A lysine on a loop just past a helix is the landmark of this site, its long, positively charged side chain within reach of both antibody chains. It belongs to our target, a DUF3489 domain-containing protein from Alphaproteobacteria. Every structure and every change in binding described here is calculated, with no experiment behind it.

The target sequence: MSQMQKTETKMEPIRSEKIAAPRAGSKQAKLVAMLSRKNGITISKASEALGWQNHTTSATMTGLRKRGYEIERVDRDNKENIYVIRGETNASN

The starting antibody Fv: VH: QVQLVQSGGGLVKPGGSLRLSCAASGFIFMFAEMSWIRQAPGKGLEWVSDITWNEEEIEYADFVKGRLTISRDNVKNSMYLHMNSLRVEDTAVYYCARSSLSSDVWGQGTLVTVSA VL: EIVMTQSPGTLSLSPGETATLSCRASQMVEKYGLAWYQQRRGQAPRLLIYGASKRATDTPDRFRGSGSGTDFILTISRLEPEDFAVYYCQYSEEDTITFGQGTKLEIK

Backbone model:
Amino acid sequence: MSQMQKTETKMEPIRSEKIAAPRAGSKQAKLVAMLSRKNGITISKASEALGWQNHTTSATMTGLRKRGYEIERVDRDNKENIYVIRGETNASN
Amino acid sequence: QVQLVQSGGGLVKPGGSLRLSCAASGFIFMFAEMSWIRQAPGKGLEWVSDITWNEEEIEYADFVKGRLTISRDNVKNSMYLHMNSLRVEDTAVYYCARSSLSSDVWGQGTLVTVSA
Amino acid sequence: EIVMTQSPGTLSLSPGETATLSCRASQMVEKYGLAWYQQRRGQAPRLLIYGASKRATDTPDRFRGSGSGTDFILTISRLEPEDFAVYYCQYSEEDTITFGQGTKLEIK
Repeated sequence: MSQMQKTETKMEPIRSEKIAAPRAGSKQAKLVAMLSRKNGITISKASEALGWQNHTTSATMTGLRKRGYEIERVDRDNKENIYVIRGETNASN
Repeated sequence: QVQLVQSGGGLVKPGGSLRLSCAASGFIFMFAEMSWIRQAPGKGLEWVSDITWNEEEIEYADFVKGRLTISRDNVKNSMYLHMNSLRVEDTAVYYCARSSLSSDVWGQGTLVTVSA
Repeated sequence: EIVMTQSPGTLSLSPGETATLSCRASQMVEKYGLAWYQQRRGQAPRLLIYGASKRATDTPDRFRGSGSGTDFILTISRLEPEDFAVYYCQYSEEDTITFGQGTKLEIK
């Protein structure tokens, strides 16, 4: 019998560490808020609201992903993609 | 487990006030957009209000007319609906919900009855 | 103001059949804001379909959403007893969230 019985033992859900939120009032915090709406936001609309170029917004979202934010891209036919944070994102370490 | 637990409902007279509470566990509350939805007895779902994680974006349905105030406490993982100047037509089950793109979490509902 | 109108109001079917539920918007809407919710008797609603056609977490394969523009359909194949419930469509955009009035799917 070569199979290892990894336990069915109920592991307690790992308590997530809080992801460090951006400072209140910062443009990064405003971006997180816009991404956190159910329907998210496009890069163009986020950039307009923040006074950023689109590549700045995109690069900032890359940084947020590295900090543990789970940002999903919603592809649309013949329309700009929407980006949205999934509310169940956990971060640890 | 992912959970929203509600409290604070009851019977009040027209013009009265009530505070509903919604306590969250099992997900990262501080990142979630939170909502209140109500359902009058035997009727459909009606959106009441939304609030973003940092309270910078708050939206209310038109019928609220400043009578209901949504708030959240990200330290206590809780959301509130402060209800004032209640009318008989506000009688409903009130649900708190976390909305995300591909999933949702709902509380069990809290009955508010406004009756003379 | 966008109004979502569902039809039929009540649909009576037997387990194993296919249900077709309609949701019509009062004006053109974007698919990404269109969702379907199920509410079983005595329970809170739950999300079934988002983006008009994408299944939410844990939504069974037999639930299929389709449509665009003003006309949207929820199809439920091989009805199971737990599928007899009320179904709501919802449209959401920026500052507006609107539910349809619901379709009750009841056992014949």

Residues are numbered sequentially along each chain, not by an antibody convention. Binder residues are marked heavy or light. The lysine is target K38, flanked by R37 and N39. At the start, heavy F31 and W53 cover a largely nonpolar stretch of the target, while light E30 and Y32 meet the loop carrying target R76 and K79. Each variant is compared with the baseline, the best design up to that point.

We begin with light E30Q in CDR-L1, where the glutamate lies against target K79 and forms a salt bridge with it. Predicted affinity is essentially unchanged, and the baseline stays. The glutamine hydrogen-bonds to the backbone of target D77, which may make up for the lost charge pair.

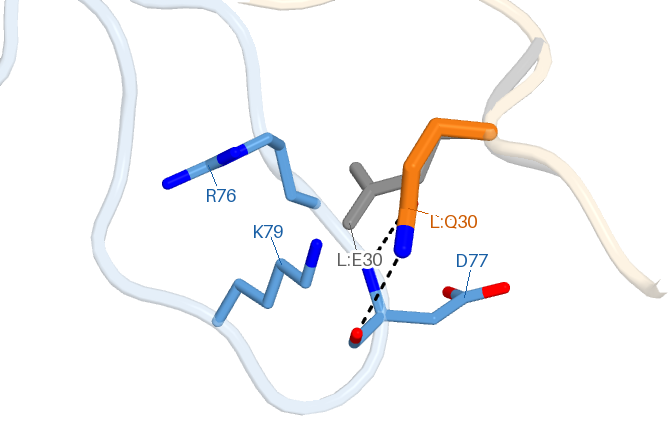
Light E30Q near target R76, D77 and K79, with the old side chain gray, the new one orange and target residues blue. In every panel, a dashed line is a polar contact in that particular model; a bond that most other predictions lack is treated as absent in the text.

Heavy I28T replaces a CDR-H1 isoleucine that rests on target T89 and N90. Computed binding holds steady, so the baseline keeps isoleucine. Threonine only grazes target E88 and A91, suggesting that the original packing is worth little.

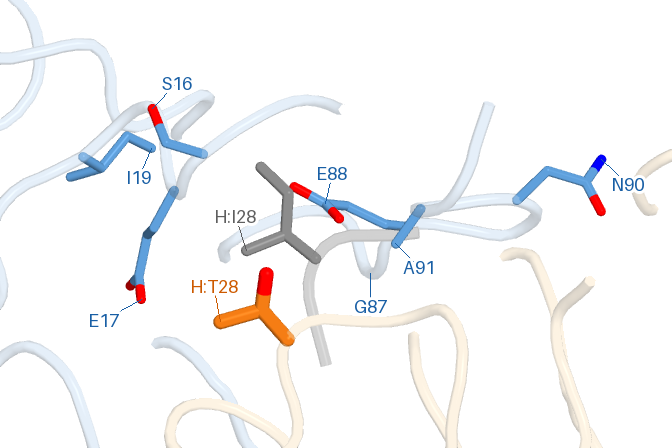
Heavy I28T near target E88, N90 and A91.

Heavy I28G removes that same side chain from target T89 and N90 altogether. The replacement is computed to be neutral and is not kept. Glycine just brushes target S92 and N93, further evidence that isoleucine contributes little here.

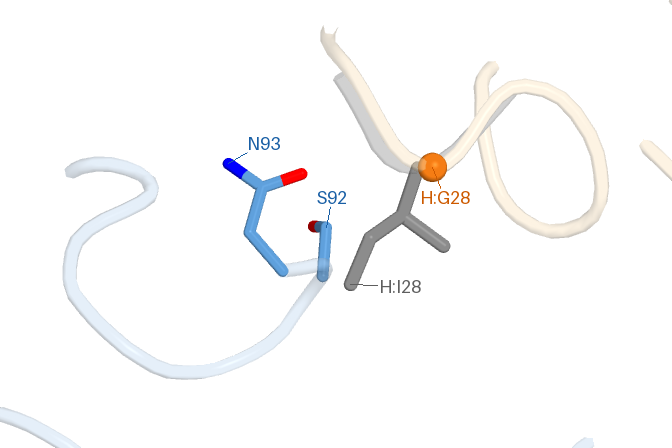
Heavy I28G with target S92 and N93.

In CDR-H2, heavy T52V changes a threonine that packs against target R37. This is predicted to strengthen binding, and the variant becomes the baseline. Valine still meets R37, but the pose shifts, adding contacts of heavy F31 with target P22 and V32 and of light S92 with target K38. A methyl in place of a hydroxyl may better suit the nonpolar stem of the arginine.

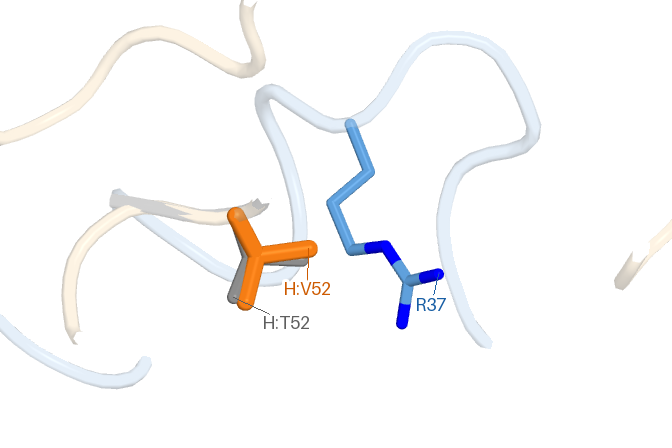
Heavy T52V beside target R37.

Light E93L alters a CDR-L3 glutamate that hardly reaches target N39. Predicted affinity stays level, and the baseline stands. Leucine does pack on N39, and light E30 gains a salt bridge with target R76. Added contacts need not add up to a better design.

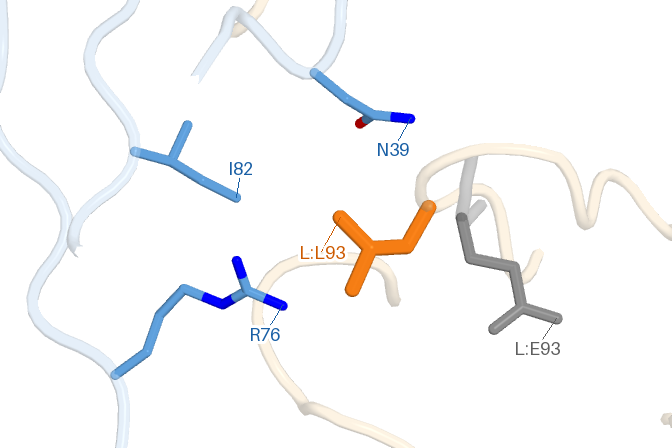
Light E93L near target N39, R76 and I82.

Consider heavy I28F + light E93S. In this baseline the isoleucine sits on target A91, and the glutamate skims target N39. Computed binding goes up, and both replacements are carried forward. In a shifted pose, phenylalanine packs on target I19, A21 and Y69, while the serine makes a backbone hydrogen bond to N39. Heavy L101 also gains a backbone-to-backbone hydrogen bond with target K38. An aromatic ring plausibly suits the nonpolar patch, but neither replacement is tested alone, so the credit cannot be divided.

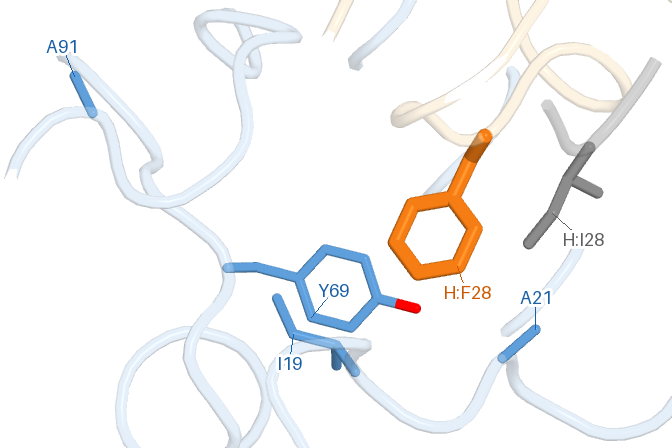
Heavy I28F with target I19, A21, Y69 and A91.

Next is heavy L101I + light E30D. The CDR-H3 leucine has that backbone bond to target K38 and packs on N39, while the glutamate pairs with target R76 and K79. The combination is predicted to weaken binding and is dropped. Isoleucine touches target V84 instead, the shorter aspartate bridges only to K79, and heavy F28 loses target I19 and Y69. Either replacement could be responsible.

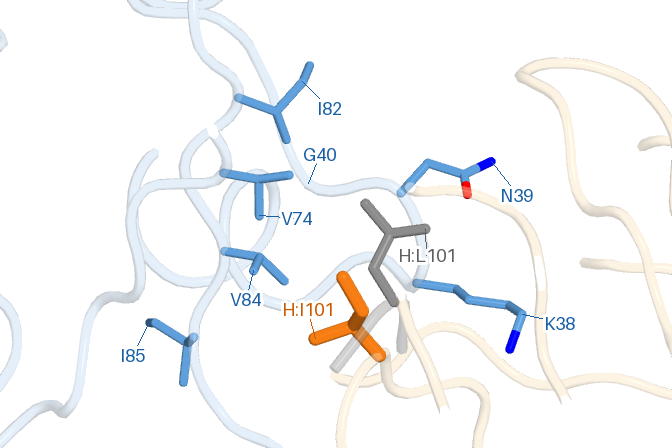
Heavy L101I near target K38, N39 and V84.

Light I97A shortens a CDR-L3 side chain that lies against target K38. There is no appreciable change in computed binding, and isoleucine is retained. Alanine scarcely reaches the lysine, and light Y32 loses its packing on target R76, so these contacts appear dispensable in this setting.

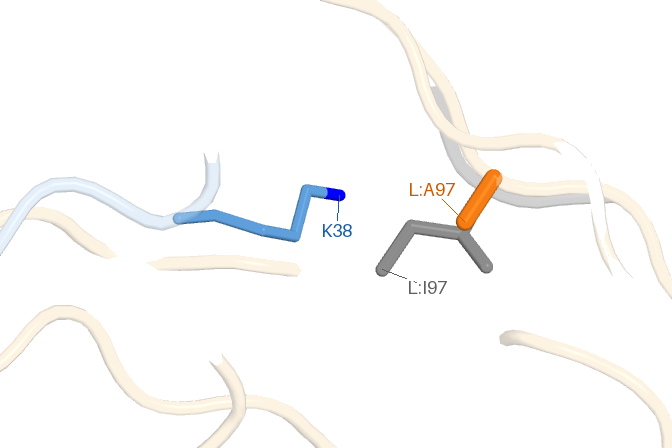
Light I97A beside target K38.

Heavy R98L + light S93N changes an arginine in marginal contact with target G87 and E88, and the serine that bonds through its backbone to target N39. Predicted affinity falls, leaving the baseline as it is. Leucine finds no stable partner, asparagine only grazes N39, and the pose moves, taking heavy F28 off target I19, A21 and Y69. Those losses may explain the result, though we cannot assign them to one replacement.

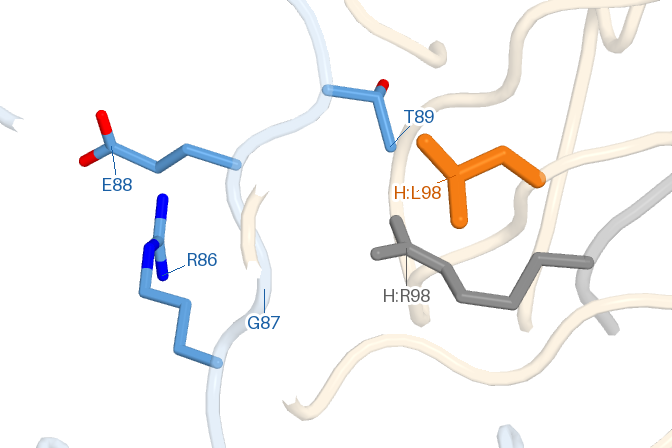
Heavy R98L near target R86, G87, E88 and T89.

With light E30S we return to the glutamate that pairs with target R76 and K79. Computed binding goes down sharply, and the variant is set aside. The complex cannot be modelled reliably, so there are no new contacts to interpret. Since glutamine is tolerated on the earlier baseline, side-chain reach may matter as well as charge.

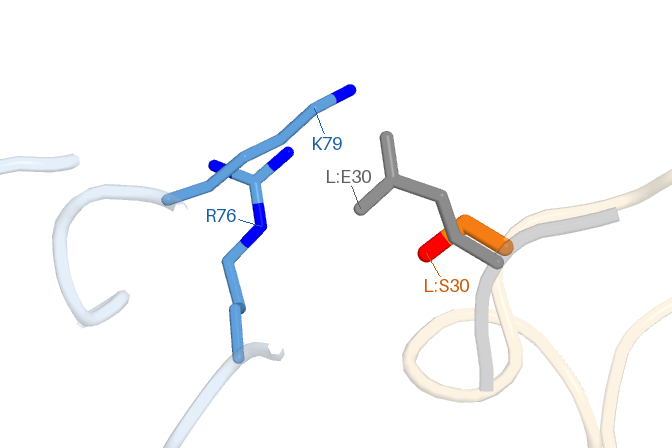
Light E30S, overlaid on the baseline pose, with target R76 and K79.

Light G33F adds a ring at a CDR-L1 glycine that has no consistent target contact. The replacement is computed to be favorable and joins the baseline. Phenylalanine takes over the packing on target N39 and I82 from light Y32, which now hydrogen-bonds to the backbone of target D77. The ring probably covers this partly nonpolar surface while freeing its neighbor for a polar contact.

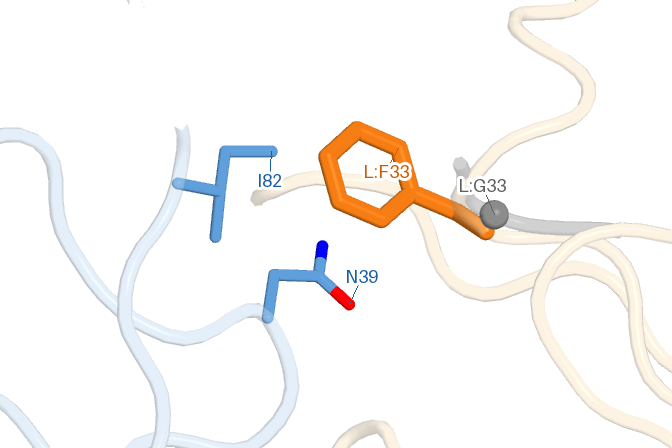
Light G33F with target N39 and I82.

Light F33N swaps that ring, seated on target N39 and I82, for a small amide. Predicted affinity falls, so phenylalanine stays. Asparagine makes only glancing contact with N39, light Y32 loses its bond to target D77, and contacts around target K38 rearrange. Taken with glycine, this suggests that the position needs nonpolar bulk.

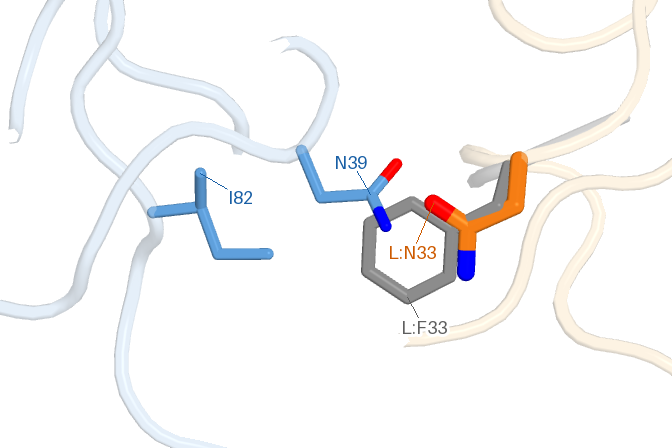
Light F33N with target N39 and I82.

Next door, light Y32M replaces the tyrosine that leans on target R76 and bonds to the D77 backbone. Computed binding is much the same, and the baseline keeps tyrosine. Methionine packs on target V74 and R76, perhaps trading the hydrogen bond for nonpolar contact of similar value.

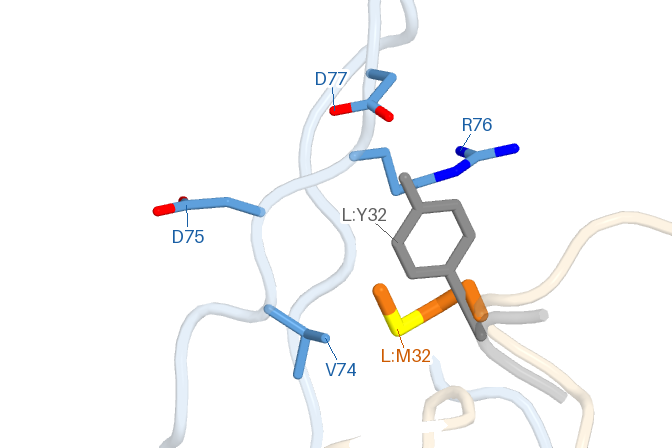
Light Y32M near target V74, R76 and D77.

Heavy F29L concerns a CDR-H1 phenylalanine with no regular contact with the target. It is predicted to weaken binding greatly and is not adopted. Leucine has no steady partner either, yet the pose shifts: heavy F31 leaves target V32 and A33, and heavy E33 loses its salt bridge with target R37. The phenylalanine probably supports the loop from within, positioning the residues that do touch the target.

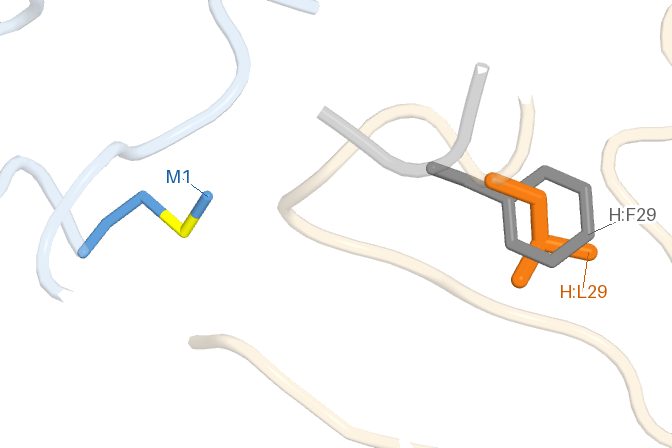
Heavy F29L with target M1.

In CDR-H3, heavy S102G removes a serine that hydrogen-bonds to target E72. Predicted affinity rises, giving a new baseline. Glycine makes a backbone hydrogen bond to target R86, and heavy L101 gains packing on target N39, although heavy E33 loses a salt bridge with target K38. Glycine's conformational freedom may let the loop settle more comfortably.

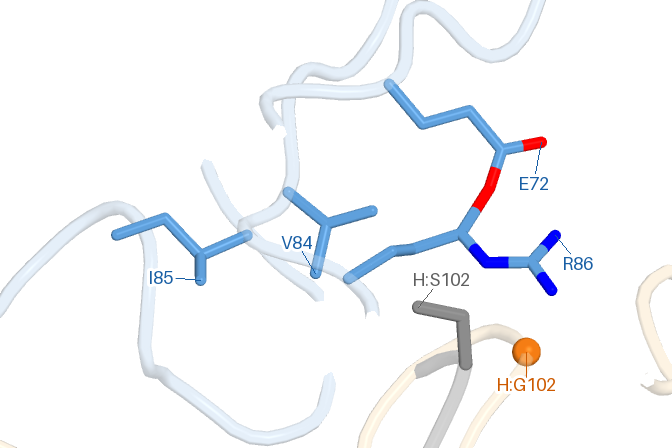
Heavy S102G near target E72, V84 and R86.

Heavy A32G takes the methyl from a CDR-H1 alanine that just brushes target S36. The change is computed to be strongly unfavorable, and alanine remains. Glycine brushes S36 too, but in the altered pose heavy F28 loses target Y69, heavy E33 no longer packs on target R37, and heavy L101 loses its backbone bond to target K38. Here extra flexibility may unsettle a loop whose shape matters.

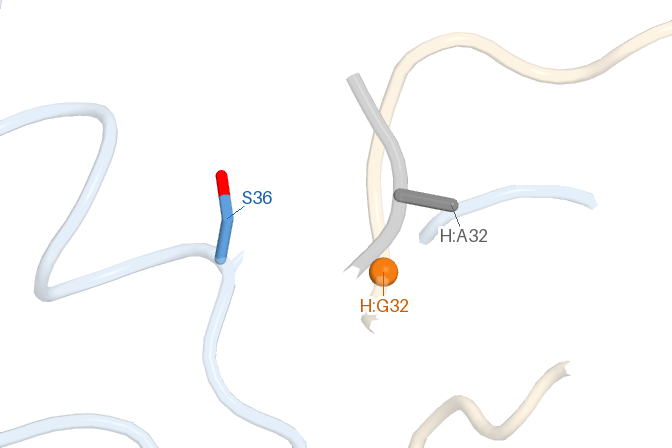
Heavy A32G beside target S36.

Heavy S99L + L101I changes a pair of CDR-H3 residues. The serine hardly touches target K38, and the leucine bonds to the K38 backbone and packs on target N39 and V84. Computed binding goes up, and both enter the baseline. Heavy L99 still only skims K38. Heavy I101 keeps the backbone bond and the N39 contact while exchanging V84 for target V74, and heavy E33 gains a backbone-to-backbone bond with target S36. These contacts do not show which replacement helps. Note that heavy L101I also appears in a pair predicted to weaken binding, so its partner or its background evidently matters.

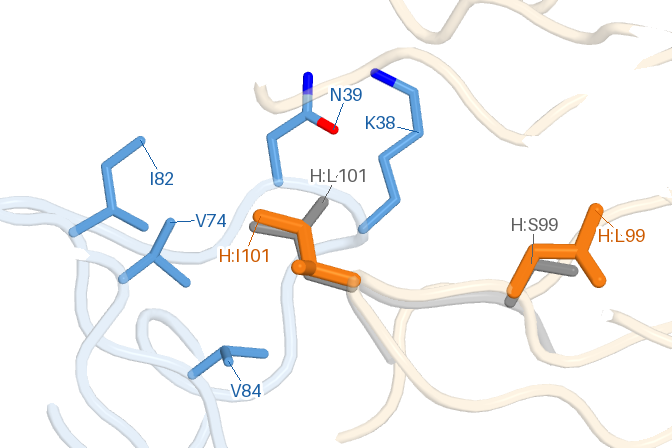
Heavy S99L + L101I near target K38, N39, V74 and V84.

This variant is the best overall, with a confidently modelled interface and predicted binding far stronger than at the start. It carries heavy I28F + T52V + S99L + L101I + S102G and light G33F + E93S.

The final sequences: VH: QVQLVQSGGGLVKPGGSLRLSCAASGFFFMFAEMSWIRQAPGKGLEWVSDIVWNEEEIEYADFVKGRLTISRDNVKNSMYLHMNSLRVEDTAVYYCARLSIGSDVWGQGTLVTVSA VL: EIVMTQSPGTLSLSPGETATLSCRASQMVEKYFLAWYQQRRGQAPRLLIYGASKRATDTPDRFRGSGSGTDFILTISRLEPEDFAVYYCQYSSEDTITFGQGTKLEIK

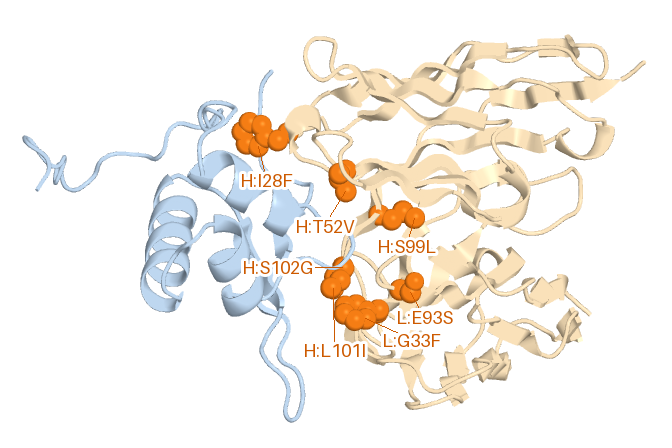
The whole final complex, with the target pale blue, the binder pale orange and side chains that differ from the start as orange spheres.

What, then, do the predictions favor against this target? At the center, target R37, K38 and N39 are held largely by hydrogen bonds involving backbone atoms, from heavy E33 and I101 and light S92, S93 and E94. Target R37 also takes salt bridges from heavy E33 and E57, with nonpolar heavy V52 alongside.

Around this center, the favored designs place aromatic rings on nonpolar surfaces: heavy F28 on target I19, A21 and Y69, heavy F31 and W53 along the helix bearing target A33, and light F33 on target N39 and I82. Of these, light F33 has the most direct support. Facing target R76 and K79, light position 30 appears to need a long polar side chain such as glutamate, while light position 32 accepts tyrosine or methionine.

The predictions argue against serine at light 30 and against a small or polar residue at light 33. They also treat the loops differently: glycine is favored at heavy 102 in CDR-H3, but in CDR-H1 heavy F29 and A32 are best left intact, even though they have little contact with the target.